Researcher: The target is a bacterial dTDP-4-dehydrorhamnose 3,5-epimerase.

Target sequence: MNVIKTEIPEVLIFEPKVFGDERGFFMESFNQRLFEEATGRKVEFVQDNHSKSSKGVLRGLHFQRAPYAQGKLVRCVSGEVYDVAVDIRKNSKTFGRWVGITLSAENKKQLWIPEGFAHGFMTLTDNTEFLYKTTNYYHPESECSILWSDQYINIEWPNVENIILSQKDRNADSLKLLVENKII

Starting minibinder: VSRVGRLFREAFERFLGYLRLVLEIARDSKRANSRKDLKHAPYLFELFWAEFVSDVREIADGARHGDDDADQ

Here is the predicted structure of the unmutated complex.
Amino acid sequence: MNVIKTEIPEVLIFEPKVFGDERGFFMESFNQRLFEEATGRKVEFVQDNHSKSSKGVLRGLHFQRAPYAQGKLVRCVSGEVYDVAVDIRKNSKTFGRWVGITLSAENKKQLWIPEGFAHGFMTLTDNTEFLYKTTNYYHPESECSILWSDQYINIEWPNVENIILSQKDRNADSLKLLVENKII
Amino acid sequence: VSRVGRLFREAFERFLGYLRLVLEIARDSKRANSRKDLKHAPYLFELFWAEFVSDVREIADGARHGDDDADQ
């Protein structure tokens, strides 16, 4: 397993070792010992999620408020996404900064998004399947959204013809408003 | 010190903590000569200033409505 640091040190890219021949491939898509060694922390993933989306679907930016915060280990198992993590830890030197990476079935890369980060992704292909593990259960009362096009964060999303958003994500509050209202 | 005075001092000290962080980011960005990083510090100042203003308004509103500030 290869571990690549991003511009935000707590956000890590994982590349599983892939063993392949003419029949296909095998990989350990998750190994807890190797993950804990790479992150320097103990982890318990308690929930796995799986979504399928058409091209141009944008889901995010999402987080759950403490004490229900979620770490996420995310990957694309069919198709391709642009995946984004945003630092929303108010005592962090990288608060409001973001990391983006292309995850695909072909590149098999995974992104570790710790607790204290907001997460979103945009699908770049039809029939895109996205899989991830979380360190805490879904808690709807603490679930929050940040506007995907927030001007302070200023994520450089890929250009697609039509961005498809849920009502909640389309109408999410700006980072400034969330800070003013003490959500963040 | 009154409850209103304590709440204001706590909000102001919190803002000063964020301001020190913003100034550290600004110094580090200037040393690295990074345009993207130099724009980051002013954005953070705006966010933390907005929170501080919100805190002051809430404290003032509580004082006007006779909040939990006991008559001391």

Modeller: Every structure and binding outcome here is a computational prediction, not a measurement.

Researcher: In the binder's first helix, I25 packs against target K93 and D28 forms a salt bridge with it. In the second, S54 hydrogen-bonds to target E180's backbone and D55 pairs with target K182. Do I25T, D28Y, S54D and D55A together disrupt association?

Modeller: Yes, association is predicted to suffer, and no reliable pose emerges. Removing two acidic partners of target lysines may contribute, but no mutation is isolated.

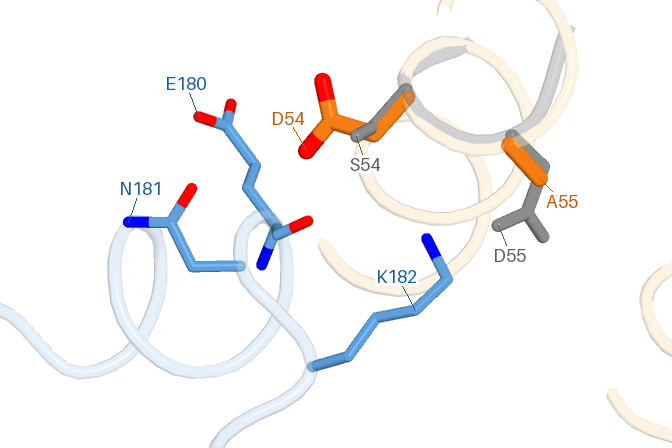
S54D and D55A overlaid on the parent's pose near target E180, N181 and K182, with old side chains gray, new ones orange and target residues blue. Only one of the repeated predictions is pictured each time, with dashes for its possible hydrogen bonds; the text goes by what most predictions agree on, which may be fewer bonds.

Researcher: On the second helix, binder L44 rests on target F95, and L47 on target Y152, L175 and K176. Is binding lost with L44Y and L47Q, plus I25T and D55Q?

Modeller: Yes, predicted binding declines, and the placement is uncertain. Adding polar groups to a largely hydrophobic contact is one plausible cause.

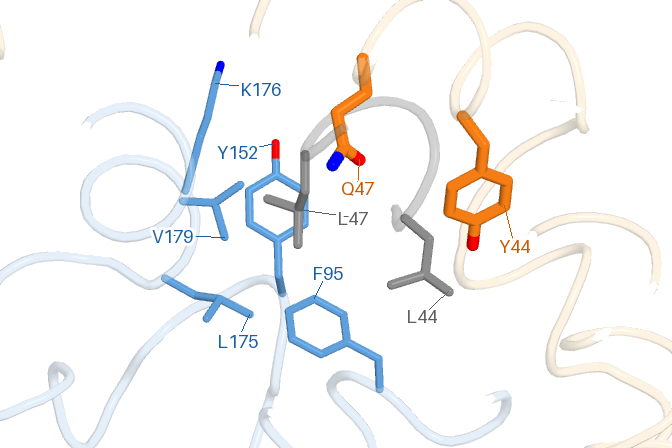
L47Q and L44Y overlaid on the parent's pose near target F95, Y152 and L175.

Researcher: Binder H40 hydrogen-bonds to target F95's backbone and lies against G96 and R97. Binder K36 and E58 graze target W98 and K182, respectively. Could I25A, K36Y, H40F and E58D cost some grip?

Modeller: Yes, the modelled grip loosens, with no dependable pose. Phenylalanine cannot make histidine's hydrogen bond, though the other mutations may matter too.

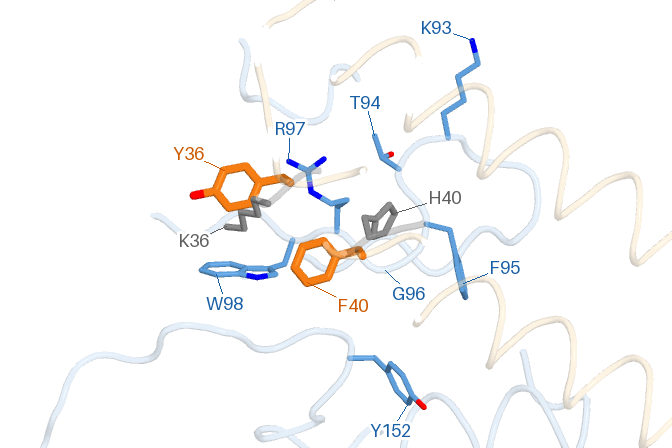
H40F and K36Y beside target F95, G96, R97 and W98.

Researcher: Is the binder improved by L44F alone, replacing the leucine against target F95?

Modeller: It appears not; predicted binding worsens, and the variant has no convincing placement. A rigid ring may be too bulky here, which would also fit the earlier tyrosine.

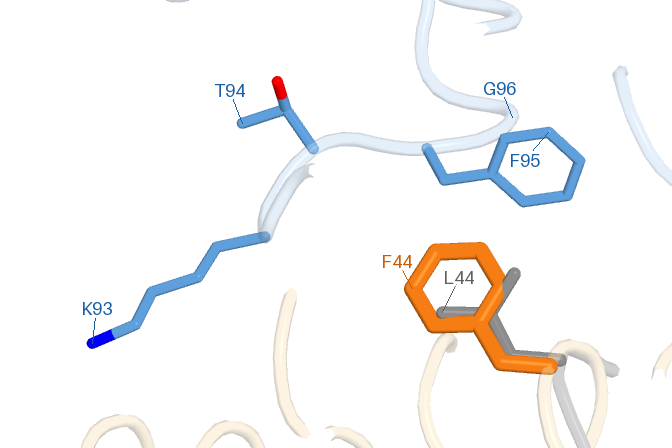
L44F beside target T94, F95 and G96.

Researcher: Binder Y18, on the first helix, packs against and hydrogen-bonds to target K90. What is the expected outcome of Y18W?

Modeller: Binding is likely impaired relative to the parent, and the pose is unresolved. The larger ring may fit poorly beside the target's loop.

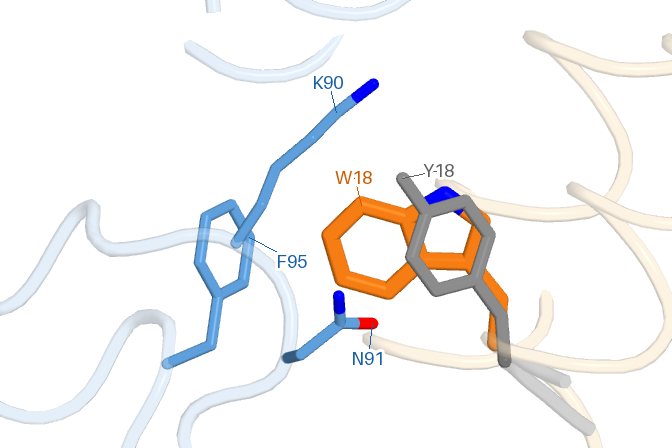
Y18W beside target K90, N91 and F95.

Researcher: Binder F48 joins L44 against target F95, while binder E51 pairs with target K90 and touches V179. I propose that L44Y, L47M, F48Y and E51N together impair recognition. True?

Modeller: True, according to the prediction, which gives no trustworthy pose. Hydroxyls around F95 or the missing negative charge could each be responsible.

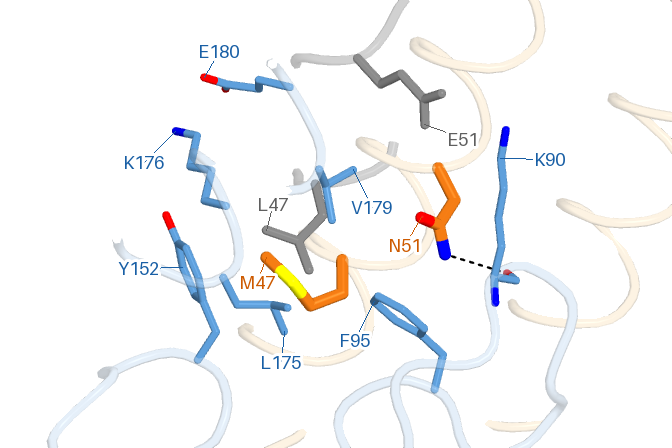
L47M and E51N near target K90, Y152, L175 and V179.

Researcher: Does F48L, changing only that ring against target F95, disrupt association?

Modeller: Yes, computed association weakens, without a clear pose. Leucine is still hydrophobic, so phenylalanine's size or flat shape probably matters.

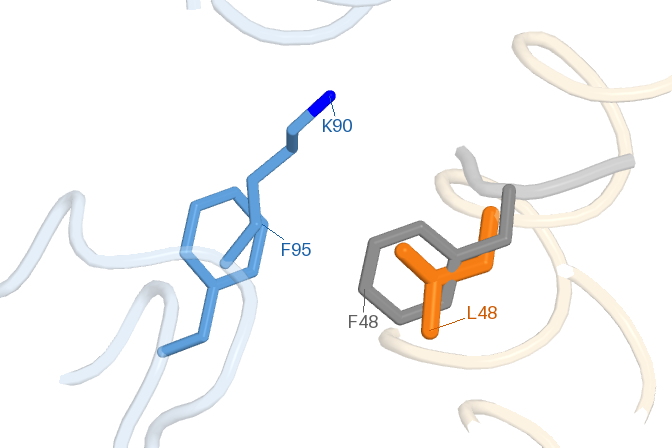
F48L beside target K90 and F95.

Researcher: Binder E24 packs on target K93 and forms a salt bridge with it. Is binding lost with E24R plus L47A, at the leucine against target Y152, L175 and K176?

Modeller: Yes, binding is expected to decline, and the docking is uncertain. Arginine could repel K93, and alanine could leave a hydrophobic gap; the pair doesn't separate these effects.

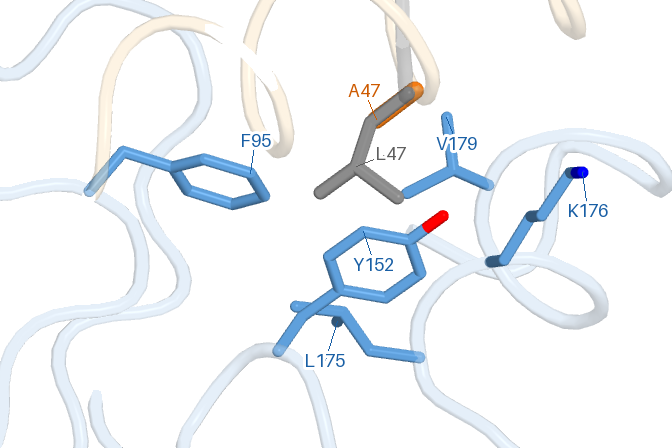
L47A overlaid on the parent's pose near target Y152, L175 and K176.

Researcher: Binder D37, on the second helix, forms a salt bridge with R97 on a target strand. Could D37L cost some grip?

Modeller: Yes, the predicted grip loosens, and no pose is credible. Leucine cannot balance arginine's charge, which suggests that this pairing helps anchor the binder.

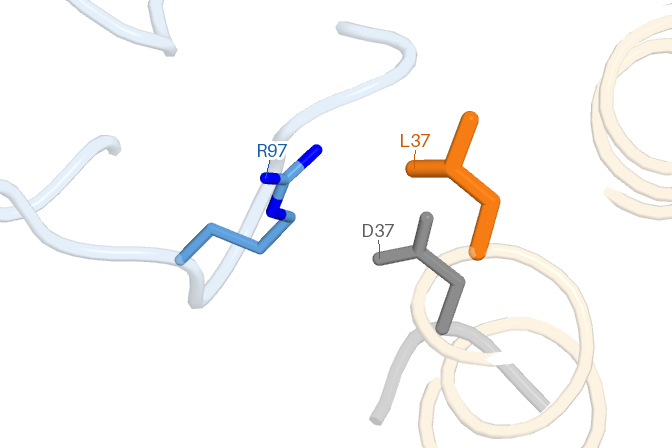
D37L beside target R97.

Researcher: Binder I25 packs on target K93. Is the design improved by I25V alone?

Modeller: It appears so in the prediction, and this variant becomes the parent. V25 still packs on K93, so the contacts don't explain the gain. A slightly smaller hydrophobic side chain may fit better; threonine and alanine appear only alongside other mutations, so they can't be judged separately.

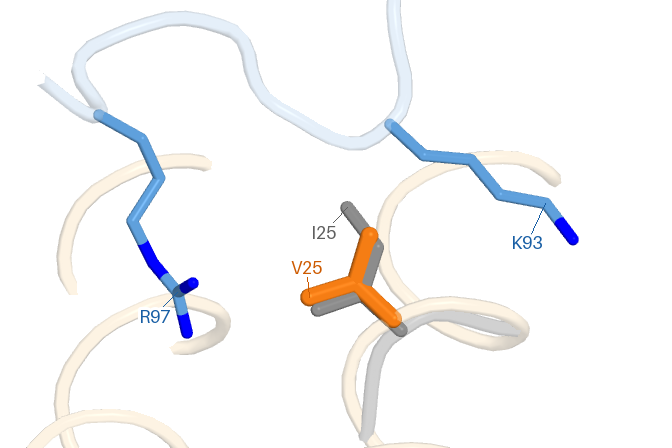
I25V beside target K93 and R97.

Researcher: In this parent, binder K36 lightly brushes target E7, R97 and W98. What should we expect from K36R?

Modeller: Binding is likely comparable, so the parent stays. R36 only skims W98, and trading one positive residue for another at such a marginal contact presumably changes little.

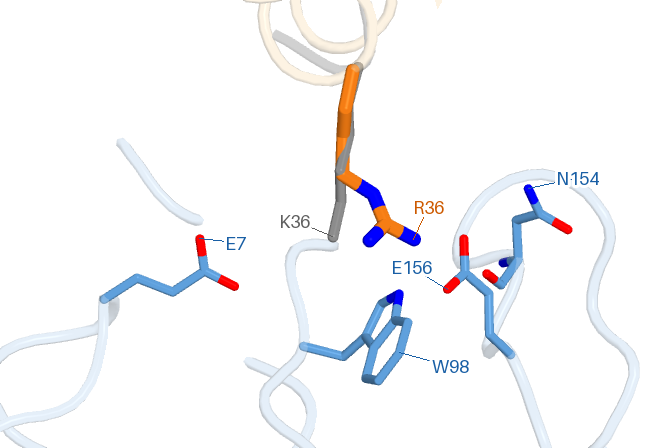
K36R near target E7 and W98.

Researcher: Binder Y43, on the second helix, packs against Y152 in a target loop. Suppose I say Y43I impairs recognition. True?

Modeller: Not true; predicted recognition improves, and Y43I is carried forward. I43 also packs on Y152. A compact hydrocarbon side chain apparently suits this spot, though the shared contact doesn't reveal why it does better.

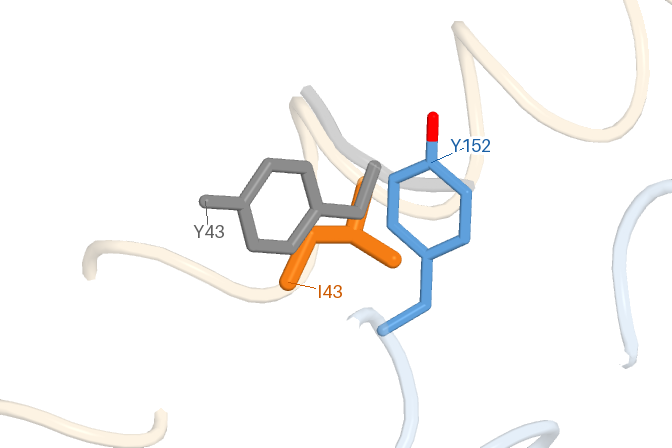
Y43I beside target Y152.

Researcher: Binder E46 packs on and hydrogen-bonds to target Y152, and binder A50 sits against target K176 and E180. Do E46V and A50Y, with D28V and D55Q at the partners of target K93 and K182, disrupt association?

Modeller: Yes, association is predicted to be far weaker, with no reliable pose. Three acids disappear and a large ring replaces a small side chain, so lost polar pairing and crowding are both possible.

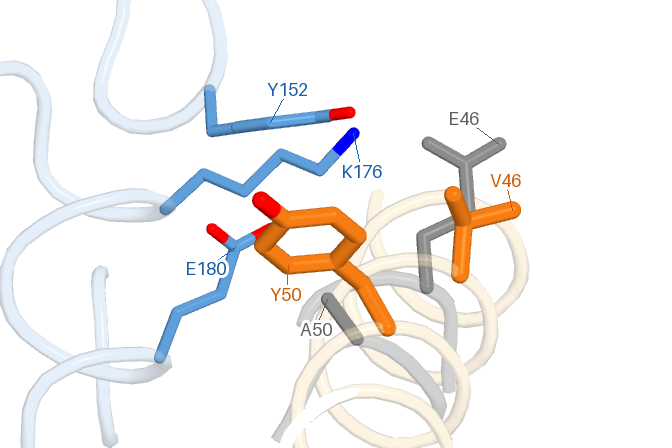
A50Y and E46V overlaid on the parent's pose near target Y152, K176 and E180.

Researcher: Binder Y18 still packs on and hydrogen-bonds to target K90, while binder E58 has no consistent contact. Is binding lost with Y18H and E58R?

Modeller: No, predicted binding is gained, and both mutations enter the parent. H18 only grazes target K90 and N91. R58 hydrogen-bonds to target E180's backbone, despite lying near the positive K182. That new bond may help, but neither mutation is isolated. Tyrosine's hydrogen bond seems dispensable here, so bulk may better explain the Y18W result.

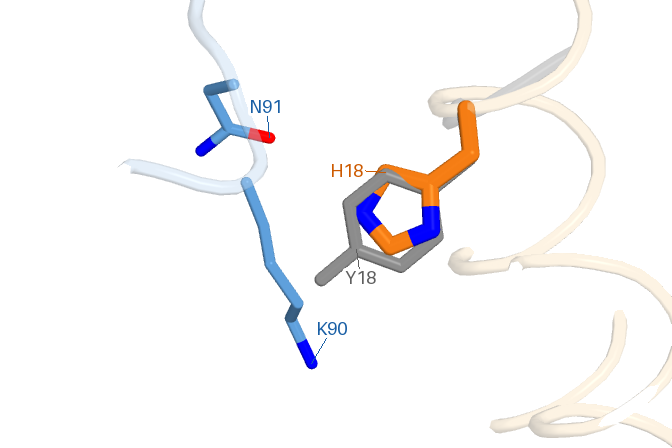
Y18H beside target K90 and N91.

Researcher: Binder L21, on the first helix, rests on target N91, S92 and K93. Binder E51 now pairs with both target K90 and K182 and packs on V179. Could L21V and E51I cost some grip?

Modeller: Yes, the modelled grip loosens greatly, leaving no convincing placement. Isoleucine cannot pair with either lysine, and valine may not reach the loop. The parent stays.

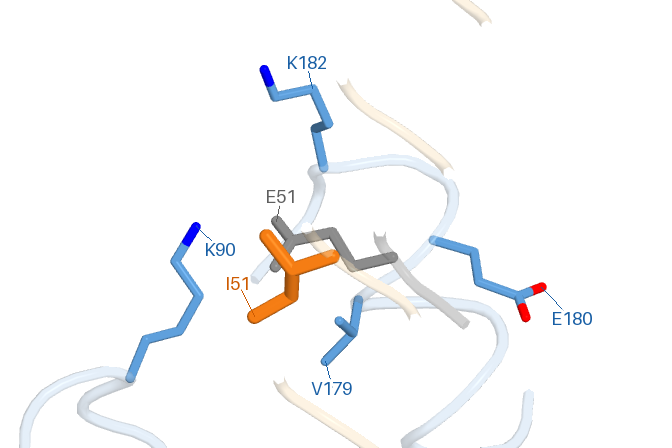
E51I among target K90, V179, E180 and K182.

Researcher: Binder K36 now forms a salt bridge with target E7, and binder S54 packs on target E180 and hydrogen-bonds to its backbone. Binder G17 and P42 make no steady contact. Is the design improved by G17S, K36R, P42L and S54A?

Modeller: It appears so; predicted binding improves, and all four are kept. R36 retains the E7 bridge, though near target R97's like charge. A54 packs on E180 without the hydrogen bond, and S17 and L42 make no lasting contact. Replacing glycine and proline might steady the binder's helices, but that is an inference from a combined change.

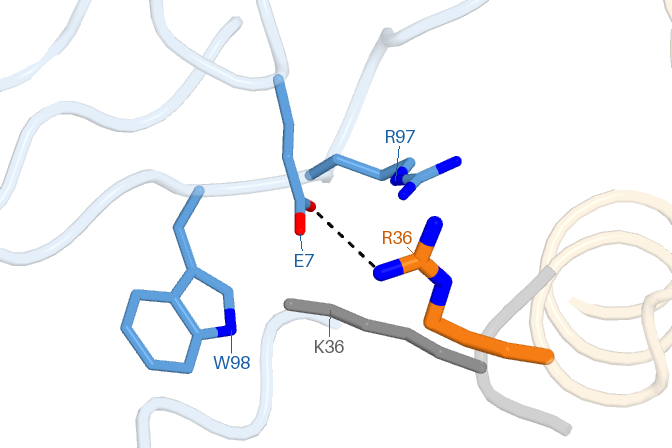
K36R near target E7, R97 and W98.

Researcher: Which design comes out best overall?

Modeller: That last variant, which carries G17S, Y18H, I25V, K36R, P42L, Y43I, S54A and E58R. Its interface is confidently modelled, and its predicted binding is far better than the starting design's.

Final sequence: VSRVGRLFREAFERFLSHLRLVLEVARDSKRANSRRDLKHALILFELFWAEFVADVRRIADGARHGDDDADQ

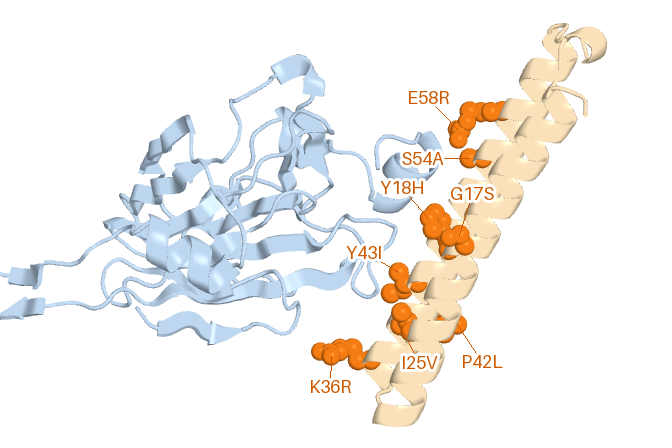
The whole final complex, with the target pale blue, the binder pale orange and side chains that differ from the start as orange spheres.

Researcher: So what does this target want from a binder?

Modeller: The predictions favor a hydrophobic center bordered by acids. Binder L44 and F48 cover target F95, I43 and L47 meet target Y152, and L21 and V25 rest on the loop around target K93. Binder E24 and D28 pair with K93, D37 with R97, E51 with K90 and K182, and D55 with K182. Hydrogen bonds come from binder H40 to target F95's backbone, E46 to Y152, and R58 to E180's backbone, while small alanines at 50 and 54 lie against the target's helix.

Single mutations give the firmest guidance: the predictions favor valine at 25 and isoleucine at 43, and disfavor tryptophan at 18, phenylalanine at 44, and leucine at 37 or 48. They also suggest not removing the other acids that face target lysines, although that evidence comes only from combined mutations.